Target: DUF1806 domain-containing protein, from the Terrabacteria group: MQPISPEKIQPLLEHFCNRDVYLHLETTNGSYAVLRGEKTISVGSFVRNVVVRFERGMITGNGPYRVGLKMEHGWIYAEGLTDWDPASTENVLLMAGHDEEGRLMIAFQLSVTPFGTESGEKE
Starting antibody Fv, each chain numbered in order from its first residue: VH: EVQLVESGGGLVQPGGSLRLSCAASGFTFSYSVMHWVRQAPGKGLEWVAATRIDTGLKTYADSVKGRFTISADTSKNTAYLQMNSLRAEDTAVYYCARMELSKLGALAYWGQGTLVTVSS VL: DIQMTQSPSSLSASVGDRVTITCRASQSIMSALAWYQQKPGKAPKLLIYSADSLASGVPSRFSGSRSGTDFTLTISSLQPEDFATYYCQQGFSGGTFGQGTKVEIK
Structures and outcomes alike come from computation, not measurement, so the effects described here are what a structure prediction model expects and may not hold for real binding.

**Trial 1**

We begin with a double change, VH R52->L / VL S56->D. It underperforms the starting design by a wide margin in silico. R52 sits in CDR-H2, and in the starting design it forms a salt bridge with D83 of the target. S56, in CDR-L2, only grazes the target's S119. With both changes in place, the model no longer settles on a believable way for the antibody to dock, so there are no new contacts to read. Leucine cannot pair with the acidic D83, and that lost charge pairing may be part of the problem, but the two changes arrive together and the blame can't be divided. The starting design remains the best design so far.

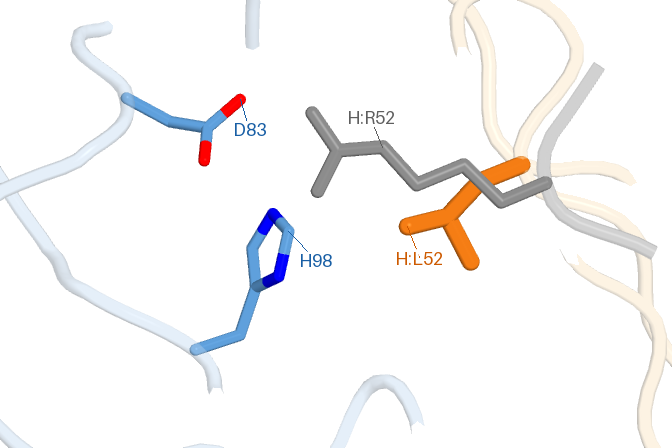
Close-up of VH R52->L, with target residues D83 and H98 in blue, the old side chain in gray and the new one in orange. Here and below, any dashes link polar atoms that lie close in one sampled model; a bond that most other predictions lack is treated as absent in the text.

**Trial 2**

The change is VH G105->N, in CDR-H3. This one is predicted to bind more tightly than the starting design, and it becomes the best design so far. G105 has no side chain to offer and makes no lasting contact with the target. N105 forms a hydrogen bond with the target's H98. Elsewhere in VH, Y31 gains a backbone-to-backbone hydrogen bond with M1, and L101 now packs against W84 and A96. In VL, L54 gives up a backbone hydrogen bond to S119. A plausible reading is that a polar side chain at 105 gives H98 a partner that glycine could not.

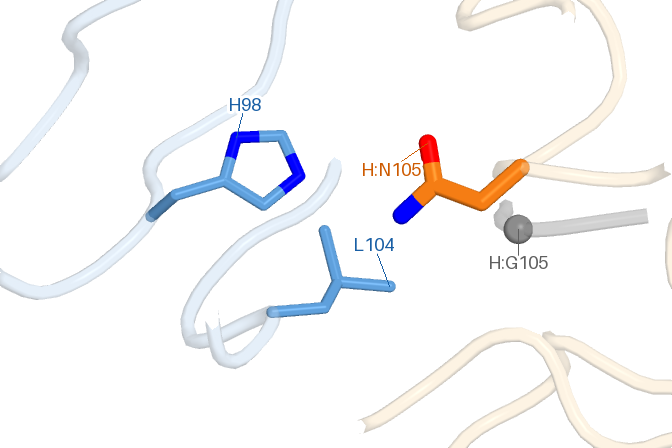
Close-up of VH G105->N, with target residues H98 and L104.

**Trial 3**

Next comes VH S102->A, also in CDR-H3. In silico it performs on a par with the best design so far, which stays in place. S102 hydrogen-bonds to the target's D85 and rests against L94. A102 keeps the contact with L94 but has no hydroxyl group, so the bond to D85 goes. Small contacts appear elsewhere, among them VH Y31 against P86 and VL Q27 with S31. The hydrogen bond to D85 is probably worth little on its own here.

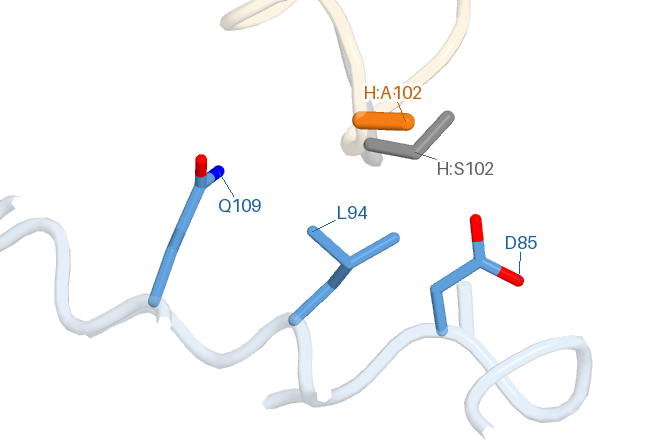
Close-up of VH S102->A, with target residues D85, L94 and Q109.

**Trial 4**

Two changes again: VH L101->E / VL Y49->F. The pair underperforms in silico, and the best design so far is kept. L101, in CDR-H3, packs against a broad patch of the target: M1, D83, W84, D85 and A96. E101 hydrogen-bonds to the backbone of M1 and touches H98, but it loses W84 and A96 and brings its negative charge close to that of D83. VL Y49 is a framework residue with no lasting target contact, either as tyrosine or as phenylalanine. The likelier culprit is therefore the glutamate, a charged group where a greasy one had been, though the trial doesn't test it alone.

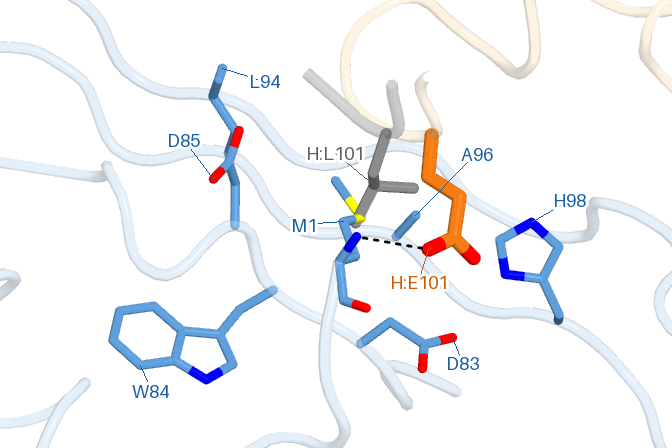
Close-up of VH L101->E, with target residues M1, D83, W84, D85, L94, A96 and H98.

**Trial 5**

Now VL F92->H, in CDR-L3. The model expects tighter binding than from the best design so far, and the histidine is carried forward. F92 packs against the target's T28 and L104, and its backbone is hydrogen-bonded to the backbone of L104. H92 keeps that backbone pairing. Its side chain adds hydrogen bonds to S31 and to the backbone of L104, and it also packs against S31. Nearby, VL Q27 picks up contacts with S31 and V34, and VL M30 reaches T27. Histidine is aromatic like phenylalanine but can also hydrogen-bond, which may be why it suits this partly polar spot.

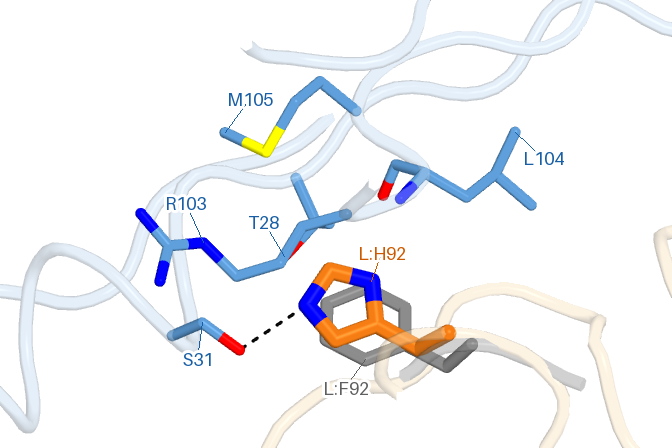
Close-up of VL F92->H, with target residues T28, S31, R103, L104 and M105.

**Trial 6**

VL S50->T is a modest change in CDR-L2. Its predicted binding is essentially unchanged, so the best design so far stands. S50 just grazes the target's R48. T50 does the same and also brushes H24. Nothing of substance is made or broken, which fits the flat result.

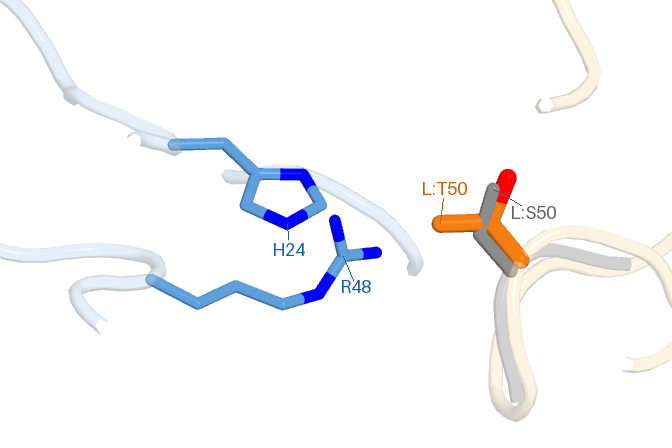
Close-up of VL S50->T, with target residues H24 and R48.

**Trial 7**

At the same position we try VL S50->N. It is predicted to bind more weakly than the best design so far, and the serine stays. Yet N50, like S50, only skims R48, and no other contact shifts. The contacts don't explain this result.

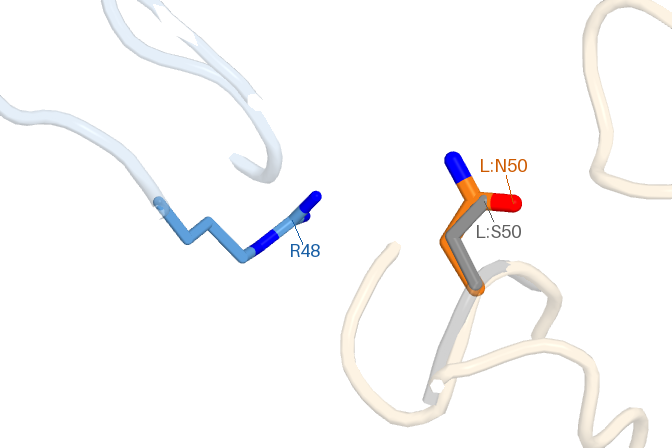
Close-up of VL S50->N, with target residue R48.

**Trial 8**

Back in CDR-H3, the change is VH N105->H. It comes out level with the best design so far, so asparagine is retained. N105 hydrogen-bonds to the target's H98. H105 makes the same bond and packs against H98 as well, while VH L101 loses its contacts with D83 and A96. Either side chain can partner H98, and the extra packing may simply be offset by what L101 gives up.

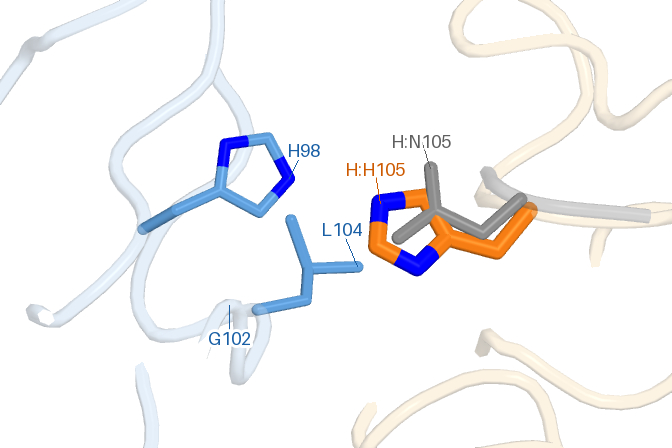
Close-up of VH N105->H, with target residues H98, G102 and L104.

**Trial 9**

VL S50->D puts a negative charge in CDR-L2. The variant underperforms the best design so far in silico and is not carried forward. On paper the local chemistry looks good, because D50 forms a salt bridge with R48 where S50 merely touched it. VH Y31 gains a contact with P86, and VH L101 loses one with D83. None of this clearly accounts for the drop. It does show that a new salt bridge is no guarantee of a better prediction.

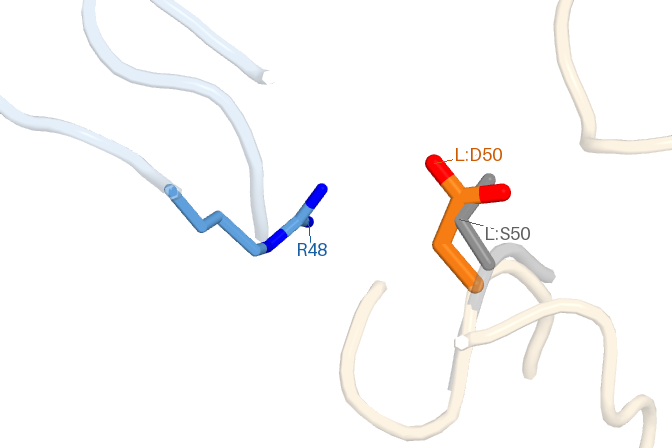
Close-up of VL S50->D, with target residue R48.

**Trial 10**

This trial pairs VH N105->T / VL S56->L. Together they are predicted to bind more weakly, and the best design so far is unchanged. N105 holds its hydrogen bond to the target's H98, whereas T105 has no such bond and only brushes the target's L104. In CDR-L2, S56 has no lasting contact and L56 barely reaches S119. Losing the bond to H98 may well contribute, but the trial can't separate that from the effect of the leucine.

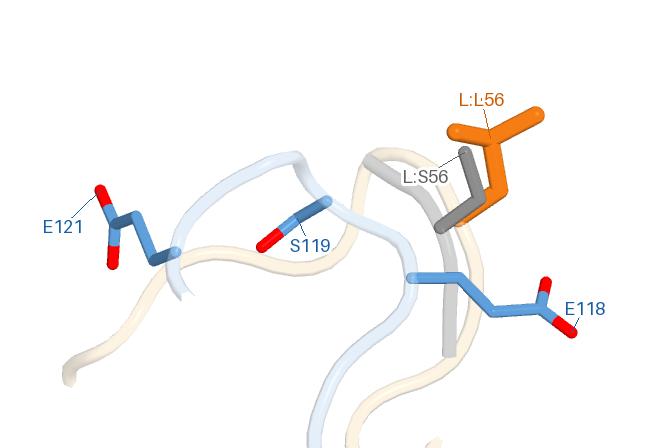
Close-up of VL S56->L, with target residues E118, S119 and E121.

**Trial 11**

Here the changes are VH R52->Q / VL S31->A. The combination underperforms in silico, and the best design so far holds. R52 packs against M1 and forms a salt bridge with D83. Q52 keeps the packing but, being uncharged, can offer D83 only a hydrogen bond. In CDR-L1, S31 bonds to the target's E26 through both its side chain and its backbone, and A31 keeps only the backbone bond. A few new contacts with M1, P3 and P86 don't make up the difference. Both changes weaken a polar link to an acidic target residue, and either or both could be responsible.

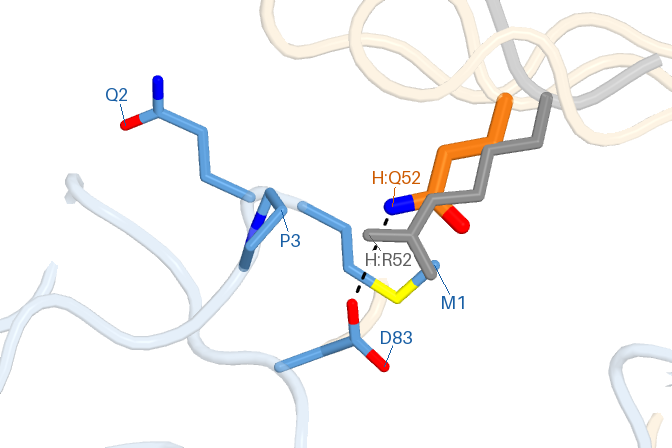
Close-up of VH R52->Q, with target residues M1, Q2, P3 and D83.

**Trial 12**

VH D54->M is a change in CDR-H2. It neither gains nor loses appreciably in silico, and the best design so far stays. D54 lightly touches M1, Q2 and P3 of the target. M54 packs more firmly on P3, and VH M99 gains a contact with M1. The added greasy contact appears to be worth little at this edge.

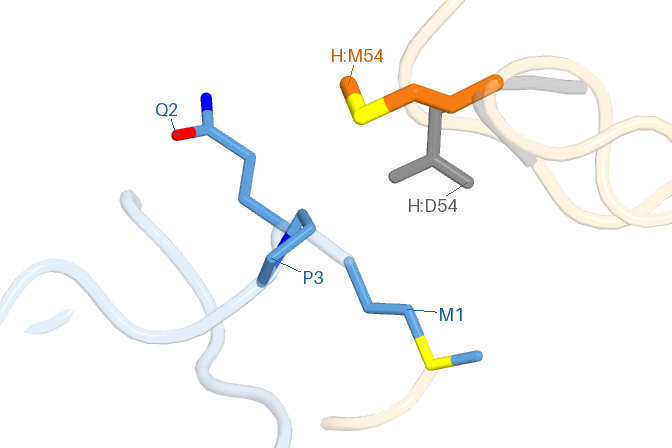
Close-up of VH D54->M, with target residues M1, Q2 and P3.

**Trial 13**

In CDR-L1 the change is VL M30->L. Predicted binding is about the same, so methionine is kept. M30 packs across E26, T27, T28, L104, M105, I106 and A107 of the target. L30 still covers most of that surface, missing only M105 and A107. Both side chains are greasy and similar in size, which probably explains why the swap is tolerated.

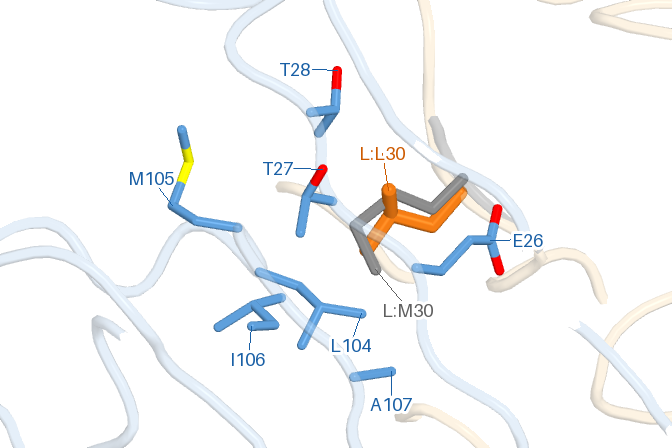
Close-up of VL M30->L, with target residues E26, T27, T28, L104, M105, I106 and A107.

**Trial 14**

The change is VH L104->E, in CDR-H3. It is predicted to bind far more weakly than the best design so far, which remains. L104 of VH lies lightly against the target's H24, L104, A107 and Q109. With E104, the model finds no docking it can trust, so the new contacts can't be read. A likely reason is that a negative charge fits badly beside nonpolar neighbors such as the target's L104 and A107.

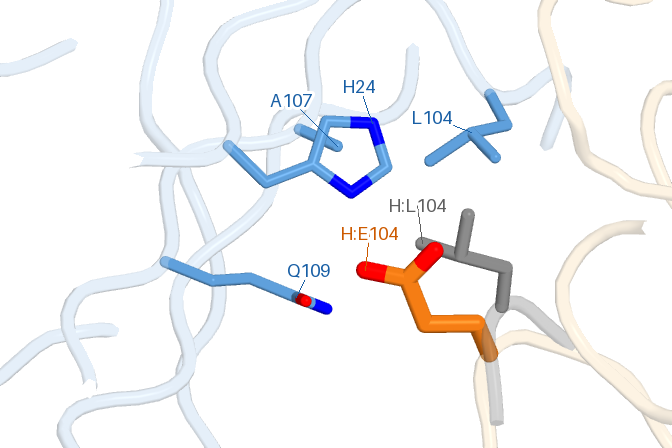
Close-up of VH L104->E, laid onto the earlier design's pose, with target residues H24, L104, A107 and Q109.

**Trial 15**

The changes are VL S50->Q / VL S93->F. The pair outperforms the best design so far in silico and takes its place. S50 in CDR-L2 only touches R48, while Q50 hydrogen-bonds to the target's Q109. S93 in CDR-L3 barely meets R103, while F93 packs against E101, G102 and R103. VL H92 also gains packing on R103, and VH S102 again bonds to D85. The large aromatic ring probably helps by covering more of this loop, but the trial doesn't show how much each change contributes.

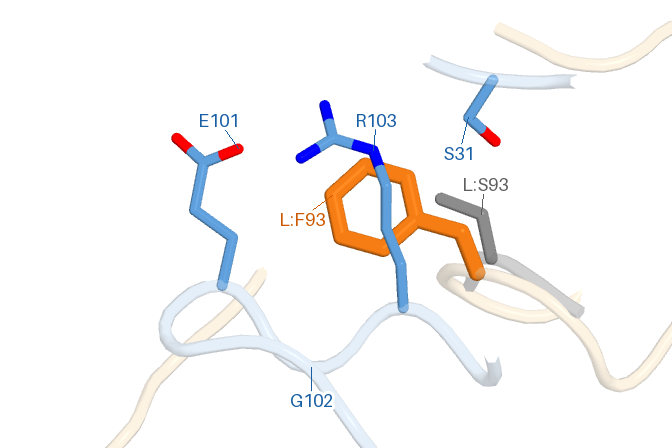
Close-up of VL S93->F, with target residues S31, E101, G102 and R103.

**The final design**

The overall best is the design from trial 15. It carries VH G105->N and VL F92->H, S50->Q and S93->F, and it outperforms the starting design by a wide margin in silico.

Final VH and VL: VH: EVQLVESGGGLVQPGGSLRLSCAASGFTFSYSVMHWVRQAPGKGLEWVAATRIDTGLKTYADSVKGRFTISADTSKNTAYLQMNSLRAEDTAVYYCARMELSKLNALAYWGQGTLVTVSS VL: DIQMTQSPSSLSASVGDRVTITCRASQSIMSALAWYQQKPGKAPKLLIYQADSLASGVPSRFSGSRSGTDFTLTISSLQPEDFATYYCQQGHFGGTFGQGTKVEIK

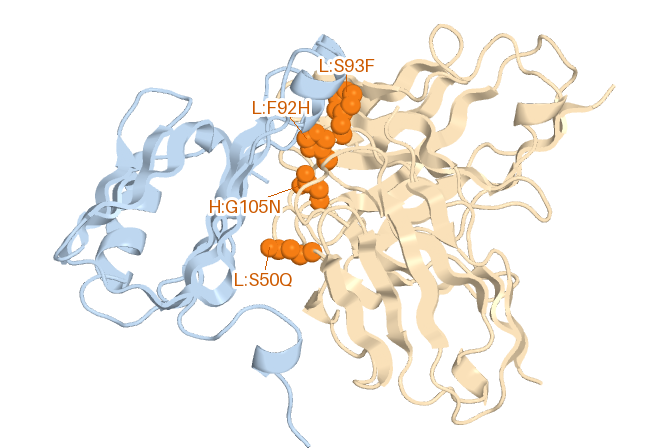
The whole final complex, with the target in pale blue, the binder in pale orange and the side chains that differ from the start as orange spheres.

**What this target wants from a binder**

In VH, the predictions favor a greasy residue at 101, set against M1, W84 and A96, and another at 104. Glutamate does badly at both, though at 101 it was tried only alongside another change. Position 105 wants a side chain that can hydrogen-bond to H98, and asparagine and histidine serve equally well. Arginine at 52 looks worth keeping for its salt bridge with D83, since both replacements fare worse, each in company with a second change.

In VL, position 30 wants a broad greasy side chain, either methionine or leucine. Position 92 favors histidine, which can both pack and hydrogen-bond beside S31 and L104. A large aromatic at 93 looks promising against the loop from E101 to R103, and so does glutamine at 50, but they were tested only as a pair. Position 50 is fussy: threonine is neutral, while asparagine and aspartate are predicted to hurt.

Above all, avoid putting negative charge near D83 or among the greasy contacts, and don't count on a single new salt bridge or hydrogen bond to improve the prediction.